# Designing a minibinder for an Lrp/AsnC family transcriptional regulator

The target is an Lrp/AsnC family transcriptional regulator from Pseudomonadota.

Target sequence: MELDRFDRQLLHLVQQDSAQTAERLAEQVPLSPSAIQRRLKKLRENGVILRDTAIVDPAAAGRPTLYLVSLEVETERPELQKPLHQWLAAEECIQQAFYVTGQADYRLIVSAPDTQTFDAIMERLVRDNPHVKRFSTNVALKIIKQSLALPLL

Starting binder sequence: SALRLFRRRFDTAAEAKEYLRRHFGGSPDARELIREIREPADGSFVTVELPERDDFFLVSVFQFRPPPDAPSERDFVLFDQEAIRLPRDSLPAS

Computed backbone of the complex, before any changes:
């Protein structure tokens, strides 16, 4: 699907606040509310907009700490890789997981309320995925920026 | 049954390395972990944890750091961790 200028303006605005009505978006984009509704519907149906979600303040949720984890595995055989990817995708405390280039094989962003819970998560990961050889953890001292927004304009 | 090992604190990297060499020095993976241990910064320490499992050890080295703006031991929630899975049969004969 090719994105035109208006699609990019709409995506820019909905990345900041997806709860805006078509009427409010029409104040900022030179389209009628009905045209905006049709465009947003197509963008969702075509998978350009993957989902809508709320961003919760981590401190208010009792989870102020992020743990940055690098995983190394012994082998990248598909029969072991697929269950690991499924495990990572299913773990609610893992906010982000990436299969990466470089010395580590994966990088994770983990949300846990404390070190004990974090340790328990990592112990389950290693227990359930026997080919995981090693991991390194750094604690985020400060969240300077945490955004999924893409620059579209 | 499972061999149960516990958390131990070291104030120097040399002590932590010597402990790991004594217990796991025959393992190439453990020697790699020992290489990653760095001298703790002021107000920091190194902890080695050897949690028991039925079929493996998870050997973790934690280097705890005080927060930059609140340096007290009860605020030691900041750390760097290196952890390695070792097979249960990698324990040295003593």
């Amino acid at each position: 699907m090719e994105l035109d200028r208006f699609d990019r303006q709409l995506l820019h605005l909905v990345q900041q606040d997806s709860a805006q009505t078509a009427e409010r978006l029409a104040e900022q984009v030179p389209l009628s509310p009905s045209a905006i509704q049709r465009r947003l519907k197509k963008l969702r149906e075509n998978g350009v907009i993957l989902r809508d979600t709320a961003i919760v303040d981590p401190a208010a949720a009792g989870r102020p700490t992020l743990y940055l984890v690098s995983l190394e595995v012994e082998t990248e055989r598909p029969e072991l890789q697929k269950p690991l990817h499924q495990w990572l995708a299913a773990e609610e405390c893992i906010q982000q997981a990436f299969y990466v280039t470089g010395q580590a094989d994966y990088r994770l962003i983990v949300s846990a309320p404390d070190t004990q819970t974090f340790d328990a998560i990592m112990e389950r990961l290693v227990r359930d995925n026997p080919h995981v050889k090693r991991f390194s953890t750094n604690v985020a001292l400060k969240i300077i920026k945490q955004s999924l927004a893409l620059p579209l304009l | 049954s499972a061999l149960r090992l516990f958390r131990r604190r070291f104030d120097t990297a040399a002590e932590a390395k010597e402990y790991l060499r004594r217990h796991f020095g025959g393992s190439p993976d453990a020697r790699e972990l020992i290489r990653e241990i760095r001298e703790p910064a002021d107000g920091s320490f190194v902890t080695v944890e050897l949690p028991e499992r039925d079929d493996f050890f998870l050997v973790s080295v934690f280097q705890f750091r005080p927060p930059p703006d609140a340096p007290s031991e009860r605020d030691f929630v900041l750390f760097d961790q290196e952890a390695i899975r070792l097979p249960r049969d990698s324990l040295p004969a003593s």

All structures and outcomes here are computed, and none comes from a laboratory measurement.

## Design 1

Q: How does replacing the binder's arginine 53 with lysine and arginine 85 with glutamine affect predicted binding?

A: Predicted binding weakens, and no reliable bound arrangement emerges. In the starting binder, the working design for now, loop residue Arg53 forms a salt bridge with target Glu123. Arg85, on the binder's fourth strand, hydrogen-bonds to the backbone of target Val126, Pro130 and Val132. Lysine keeps its charge, whereas glutamine is shorter and neutral, so position 85 is the likelier cause.

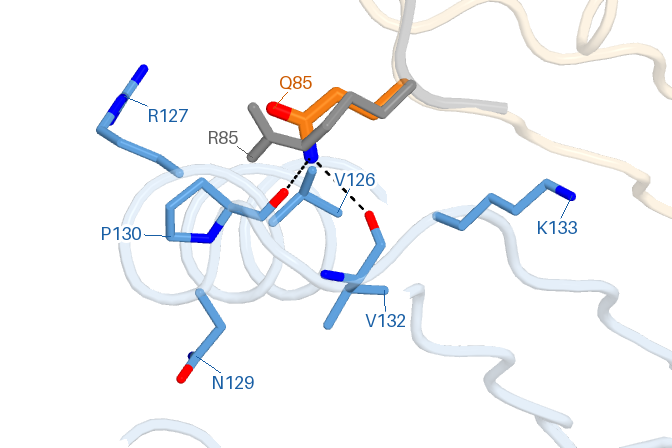
Arginine 85 to glutamine near target Val126, Pro130 and Val132, with the old side chain gray, the new one orange and target residues blue. The close-ups each come from a single predicted structure, whose polar contacts are dashed; the discussion ignores those that don't recur across predictions.

## Design 2

Q: Is phenylalanine 56 to methionine predicted to be affinity-enhancing, affinity-reducing or affinity-neutral?

A: Affinity-neutral in the prediction, so the working design stands. Phe56, on the third strand, rests against target Val126 and Arg127. Methionine keeps the Val126 contact and trades Arg127 for target Phe135, suggesting that a flexible hydrophobic chain serves about as well as a ring.

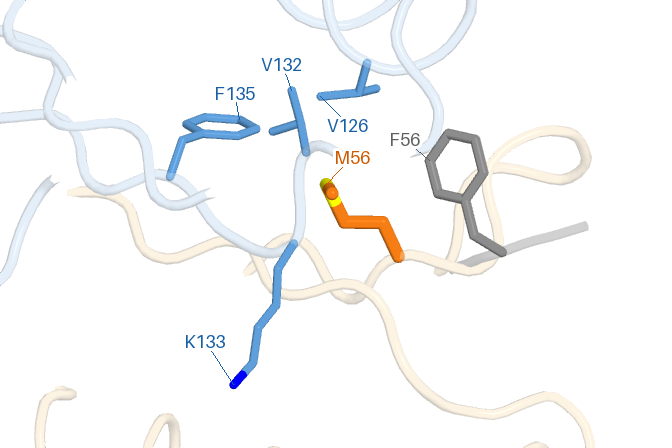
Phenylalanine 56 to methionine near target Val126 and Phe135, with the old binder laid onto the new pose.

## Design 3

Q: Is valine 77 to glutamine predicted to improve on the working design?

A: Yes, a predicted improvement, and this becomes the working design. Val77, in the loop before the fourth strand, only grazes target Thr115 and Val139. Glutamine's longer, polar side chain forms hydrogen bonds with Thr115, including its backbone, which plausibly explains the gain.

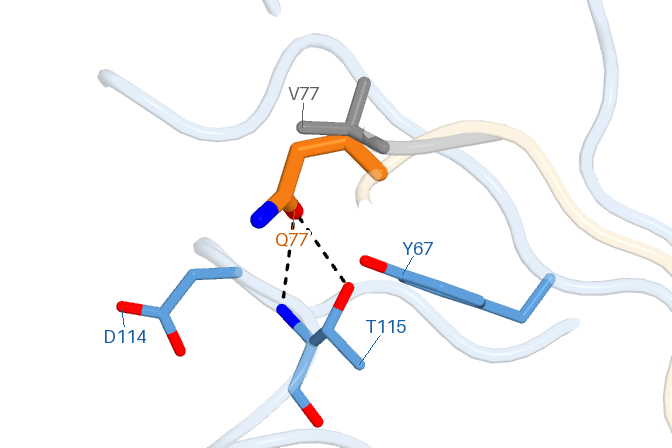
Valine 77 to glutamine beside target Tyr67, Asp114 and Thr115.

## Design 4

Q: What do glutamate 18 to alanine and phenylalanine 79 to valine do to predicted binding strength?

A: Predicted strength decreases, and neither is kept. Position 18, in the first helix, has no lasting target contact either way. Phe79, on the fourth strand, nestles among target Tyr67, Thr115, Phe118, Thr137 and Val139. Valine retains only the backbone hydrogen bond to Val139, so it is probably too small for this largely hydrophobic patch.

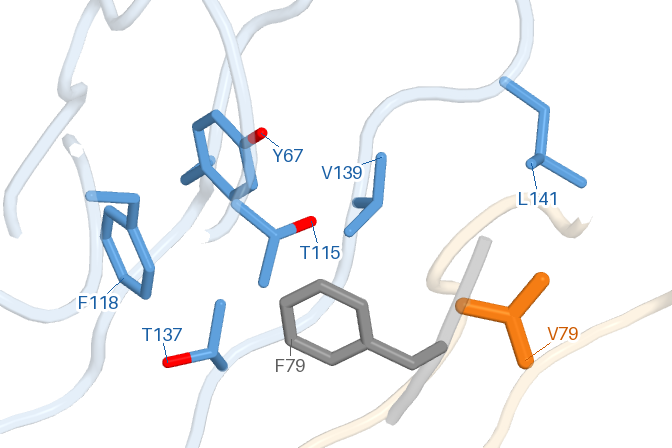
Phenylalanine 79 to valine among target Tyr67, Thr115, Phe118, Thr137 and Val139.

## Design 5

Q: How would you categorise the predicted effect of glutamate 36 to arginine with isoleucine 84 to valine?

A: Predicted to be affinity-enhancing; both enter the working design. On the second helix, position 36 swaps a salt bridge with target Arg134 for one with target Glu72, though it now lies near Arg134's like charge. Strand residue 84 touches Arg134 before and after. The new pairing may help, but it is not tested alone, and the gain comes despite losing the Glu32 bridge to target Arg134 and a Gln77 hydrogen bond to target Thr115.

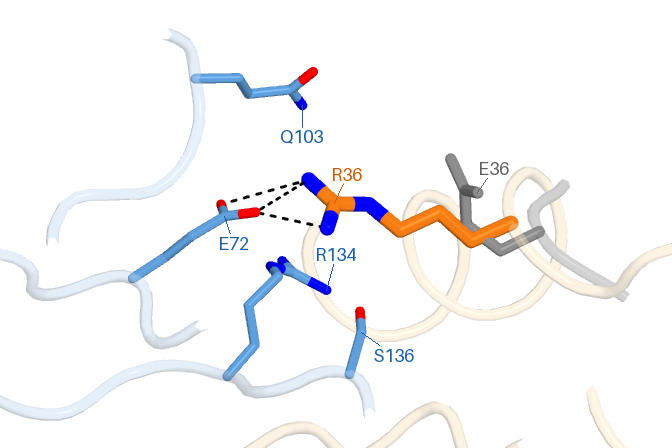
Glutamate 36 to arginine near target Glu72 and Arg134.

## Design 6

Q: Would arginine 53 to alanine with alanine 83 to leucine be expected to beat the working design?

A: No, a large predicted step backward, and both are dropped. Ala53 merely removes a charge that now sits near target Arg127. On the fourth strand, Leu83 keeps alanine's backbone bond and packing with target Phe135 and also reaches Val126. However, binder Phe79 loses target Tyr67 and Thr115, suggesting that leucine's bulk shifts the strand.

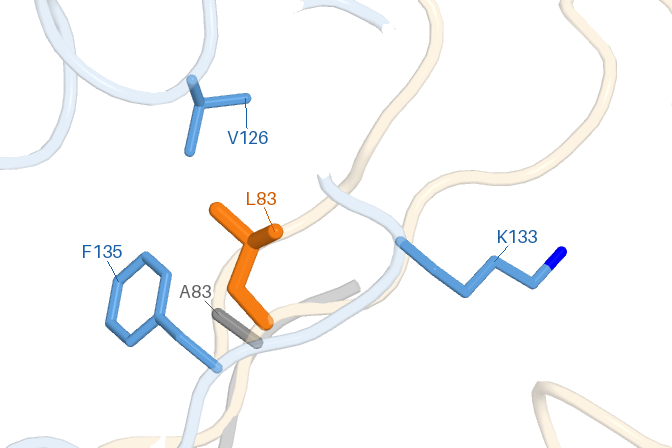
Alanine 83 to leucine beside target Val126 and Phe135.

## Design 7

Q: What is the predicted impact of arginine 36 to valine with phenylalanine 79 to histidine?

A: Predicted binding falls sharply, so the working design stays. Val36 cannot form the salt bridge with target Glu72. His79, smaller and more polar than phenylalanine, gives up the hydrophobic patch and only brushes target Val139. Both losses could contribute.

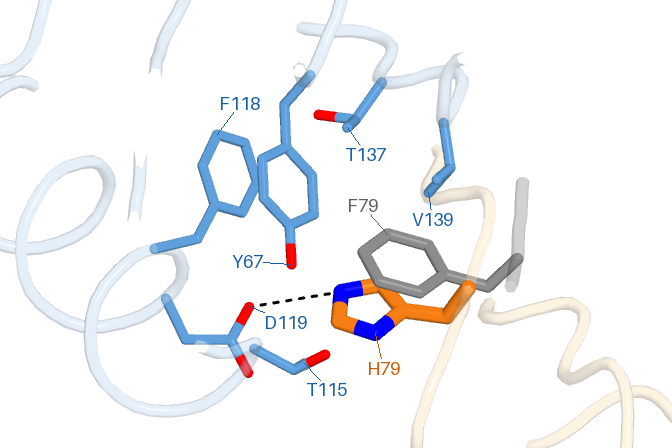
Phenylalanine 79 to histidine near target Tyr67, Phe118 and Val139.

## Design 8

Q: Do aspartate 29 to tyrosine and glutamine 81 to asparagine enhance, reduce or preserve predicted affinity?

A: They greatly reduce predicted affinity and are discarded. On the second helix, Tyr29 exchanges salt bridges with target Lys133 and Arg134 for a hydrogen bond to Glu74. On the fourth strand, the shorter Asn81 still bonds to target Thr137 but no longer reaches Phe135. Binder Phe79 also loses part of its packing. The lost charge, the lost reach or both may be responsible.

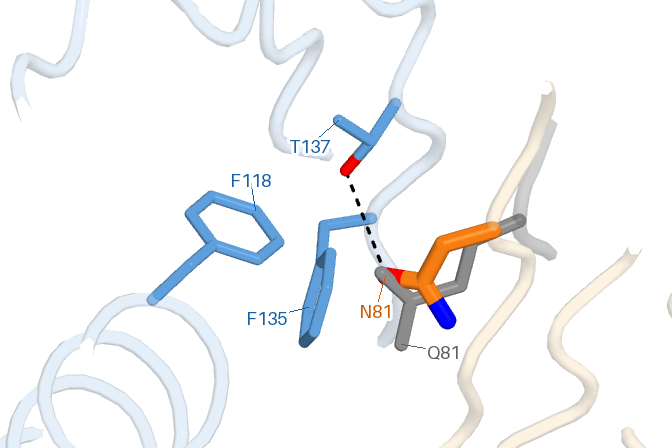
Glutamine 81 to asparagine beside target Phe118, Phe135 and Thr137.

## Design 9

Q: Are arginine 36 to histidine and glutamate 52 to aspartate a predicted improvement?

A: No, a predicted step backward, and neither is retained. His36 loses the salt bridge to target Glu72, while loop residue 52 goes from no stable contact to skimming target Glu123. Binder Glu82 also loses its hydrogen bond to target Ser136. As with Val36, the result fits a preference for a long, positive side chain at 36.

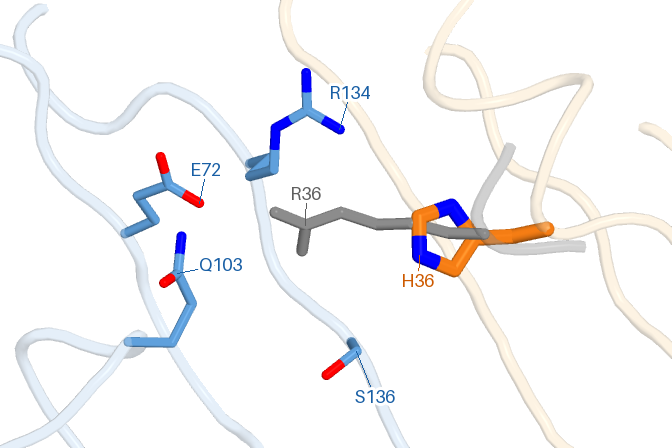
Arginine 36 to histidine near target Glu72 and Arg134.

## Design 10

Q: How does predicted binding respond to phenylalanine 76 to methionine with aspartate 80 to proline?

A: Predicted binding weakens greatly, and both are set aside. Loop residue 76 loses its packing against target Thr115. Pro80 loses aspartate's hydrogen bond to target Asn138 and scarcely meets Thr137, while binder Phe79 slips from target Tyr67 and Thr115. Proline's constrained backbone may distort the strand, although its effect is not isolated.

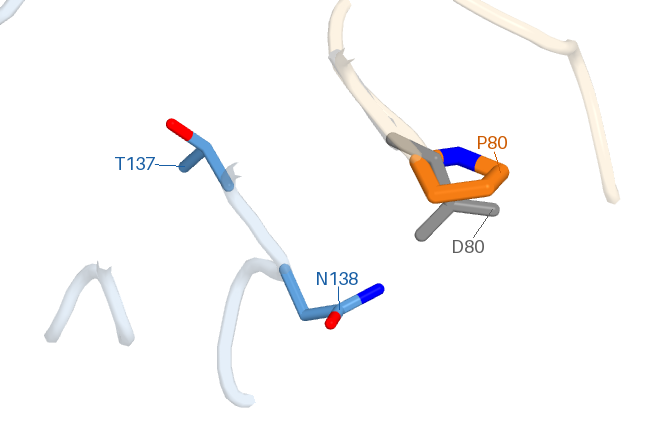
Aspartate 80 to proline beside target Thr137 and Asn138.

## Design 11

Q: In predicted affinity, is phenylalanine 79 to histidine with glutamate 82 to arginine enhancing, reducing or neutral?

A: Strongly affinity-reducing in the prediction, with no dependable pose, so the working design remains. The replacements remove Phe79's hydrophobic ring and the strand glutamate that hydrogen-bonds to target Ser136. Arg82 might also repel target Arg134, but His79 has already accompanied a large loss without it.

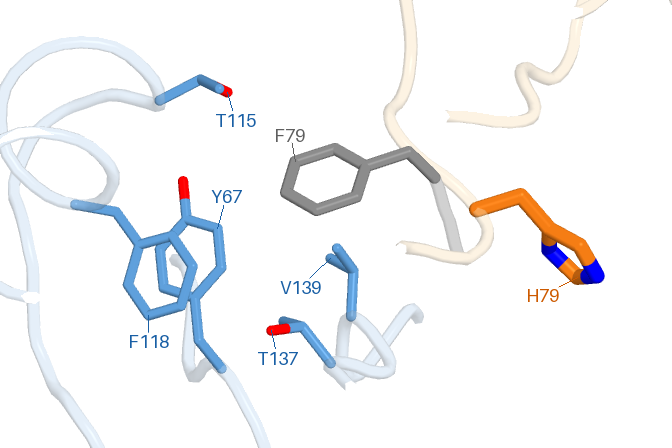
Phenylalanine 79 to histidine among target Tyr67, Phe118, Thr137 and Val139.

## Design 12

Q: Does alanine 83 to glycine come out ahead of the working design in the prediction?

A: No, it is predicted to be far worse, has no trustworthy pose and is dropped. Ala83 packs against target Phe135 and pairs with its backbone. Glycine removes the methyl group and adds flexibility, probably loosening the strand pairing. Together with the leucine result, this suggests a position that needs a side chain, but a small one.

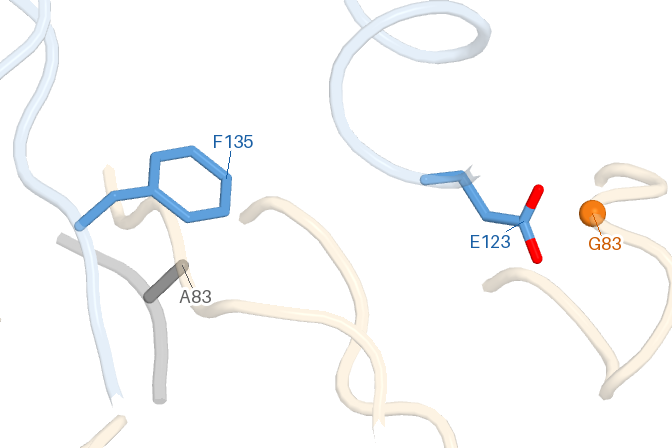
Alanine 83 to glycine near target Glu123 and Phe135, with the variant laid onto the earlier design's pose.

## Design 13

Q: What effect does glutamate 52 to arginine have on predicted binding strength?

A: Predicted strength is essentially unaffected, and the working design stands. Neither side chain holds a contact with the target, which probably explains why this loop tolerates a charge reversal. Binder Gln77 regains a hydrogen bond to target Thr115 without evident benefit.

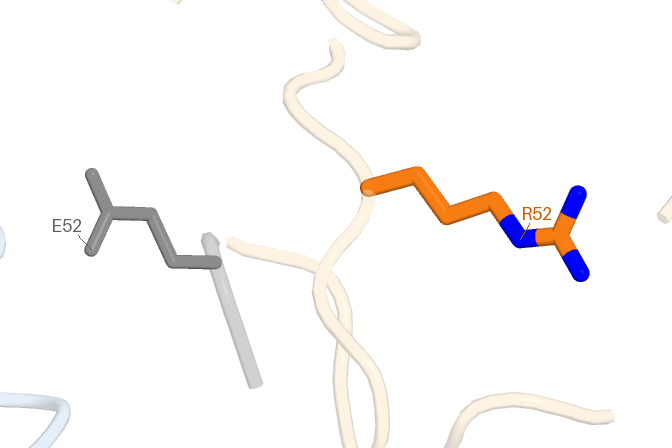
Glutamate 52 to arginine, with the old binder laid onto the new pose and no target residue close enough to draw.

## Design 14

Q: Which category fits the predicted effect of phenylalanine 56 to tyrosine with leucine 78 to alanine?

A: Affinity-enhancing, by prediction, and both join the working design. Tyr56 keeps its ring against target Val126 but loses Arg127. In the loop, Ala78 only grazes target Leu141, which leucine packs against. These reduced contacts do not explain the gain, and neither replacement can be credited alone.

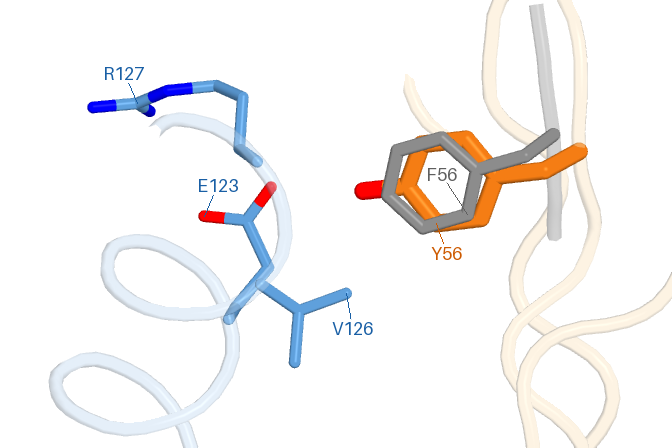
Phenylalanine 56 to tyrosine near target Glu123, Val126 and Arg127.

## Design 15

Q: Is glutamate 82 to phenylalanine with arginine 85 to glutamine expected to improve on the working design?

A: No, a large predicted step backward, without a credible pose; neither is kept. Phenylalanine cannot supply Glu82's hydrogen bond to target Ser136, and glutamine probably lacks Arg85's reach to the backbone of target Val126 and Pro130. Both designs with Gln85 lose their pose, which implicates it without isolating it.

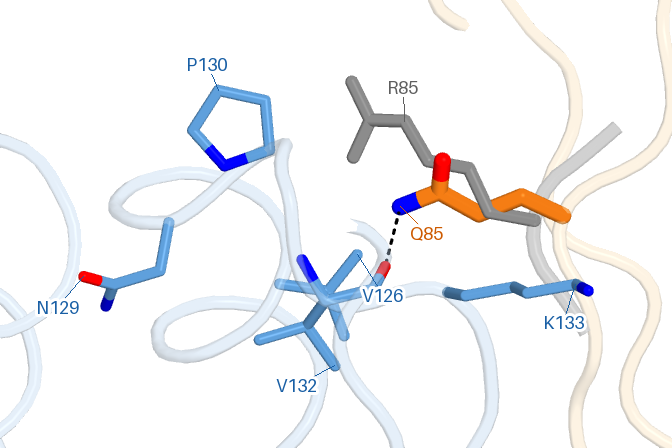
Arginine 85 to glutamine near target Val126, Pro130 and Lys133.

## Design 16

Q: What is the predicted impact of phenylalanine 79 to valine alone?

A: Predicted binding decreases, so Phe79 stays. Val79 makes a backbone hydrogen bond to target Val139 but loses the ring's packing, and binder Gln81 stops packing against target Thr137. This isolates the replacement seen in design 4 and suggests that hydrophobic character without sufficient size is not enough.

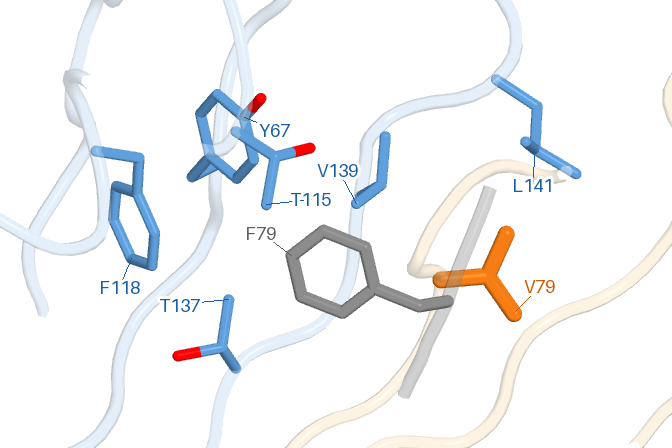
Phenylalanine 79 to valine among target Tyr67, Thr115, Phe118, Thr137 and Val139.

## Design 17

Q: Is glutamine 77 to arginine with phenylalanine 79 to valine predicted to raise, lower or preserve affinity?

A: It lowers predicted affinity and is not carried forward. Gln77 by now only skims the target, and Arg77 does likewise, near target Pro64, Thr65 and Val139. Val79 again vacates most of the patch, and binder Gln81 loses packing and a hydrogen bond with target Thr137. Arginine apparently cannot compensate for the missing ring.

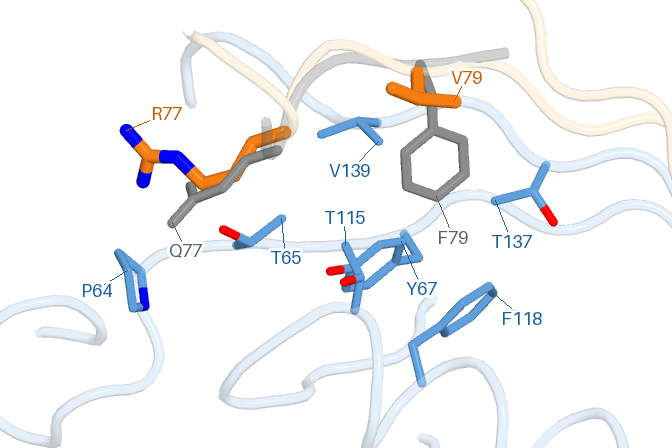
Phenylalanine 79 to valine and glutamine 77 to arginine near target Pro64, Thr65, Tyr67, Thr137 and Val139.

## Design 18

Q: Would arginine 53 to glycine with proline 92 to arginine be a predicted improvement?

A: Yes, a predicted improvement, and both are carried forward. Gly53 gives up packing and a salt bridge with target Glu123, while loop residue 92 has no lasting target contact either way. Binder Leu58 gains packing against target Val126, perhaps because the loop relaxes, but the cause is uncertain. Arg53 appears dispensable, pointing to Gln85 and Leu83 as the liabilities in designs 1 and 6.

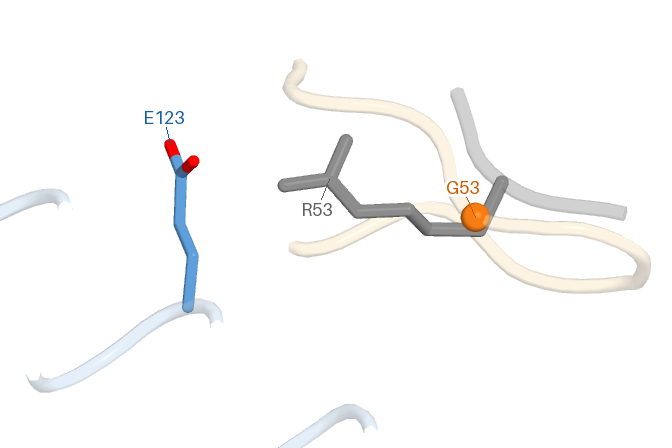
Arginine 53 to glycine near target Glu123.

## What this target wants from a binder

Design 18 is the best overall and is predicted to bind far better than the start, with a confidently modelled interface. It carries Arg36, Gly53, Tyr56, Gln77, Ala78, Val84 and Arg92.

Final binder sequence: SALRLFRRRFDTAAEAKEYLRRHFGGSPDARELIRRIREPADGSFVTVELPEGDDYFLVSVFQFRPPPDAPSERDFQAFDQEAVRLPRDSLRAS

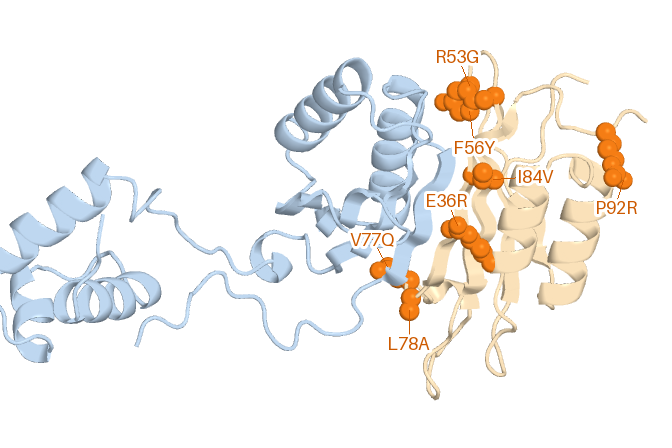
The final complex, with the target pale blue, the binder pale orange and side chains that differ from the start as orange spheres.

The predictions favor a binder strand, residues 79 to 85, paired backbone to backbone with target Lys133 to Val139. Position 79 needs a large hydrophobic ring against target Tyr67, Phe118 and their neighbours, and position 83 suits alanine against target Phe135. With less certainty, since they change only in pairs, the predictions favor Asp80, Gln81, Glu82 and Arg85 as hydrogen-bonding partners for target Asn138, Thr137, Ser136 and the Val126 backbone, respectively.

Beside the strand, they favor an acidic residue at 29 facing target Lys133 and Arg134, arginine at 36 facing target Glu72, and hydrophobic packing from 56 and 58 onto target Val126. Glutamine is preferred to valine at 77, although its hydrogen bonds do not persist.

They disfavor valine or histidine at 79 and glycine at 83. Leucine at 83, proline at 80 and glutamine at 85 are probably also best avoided.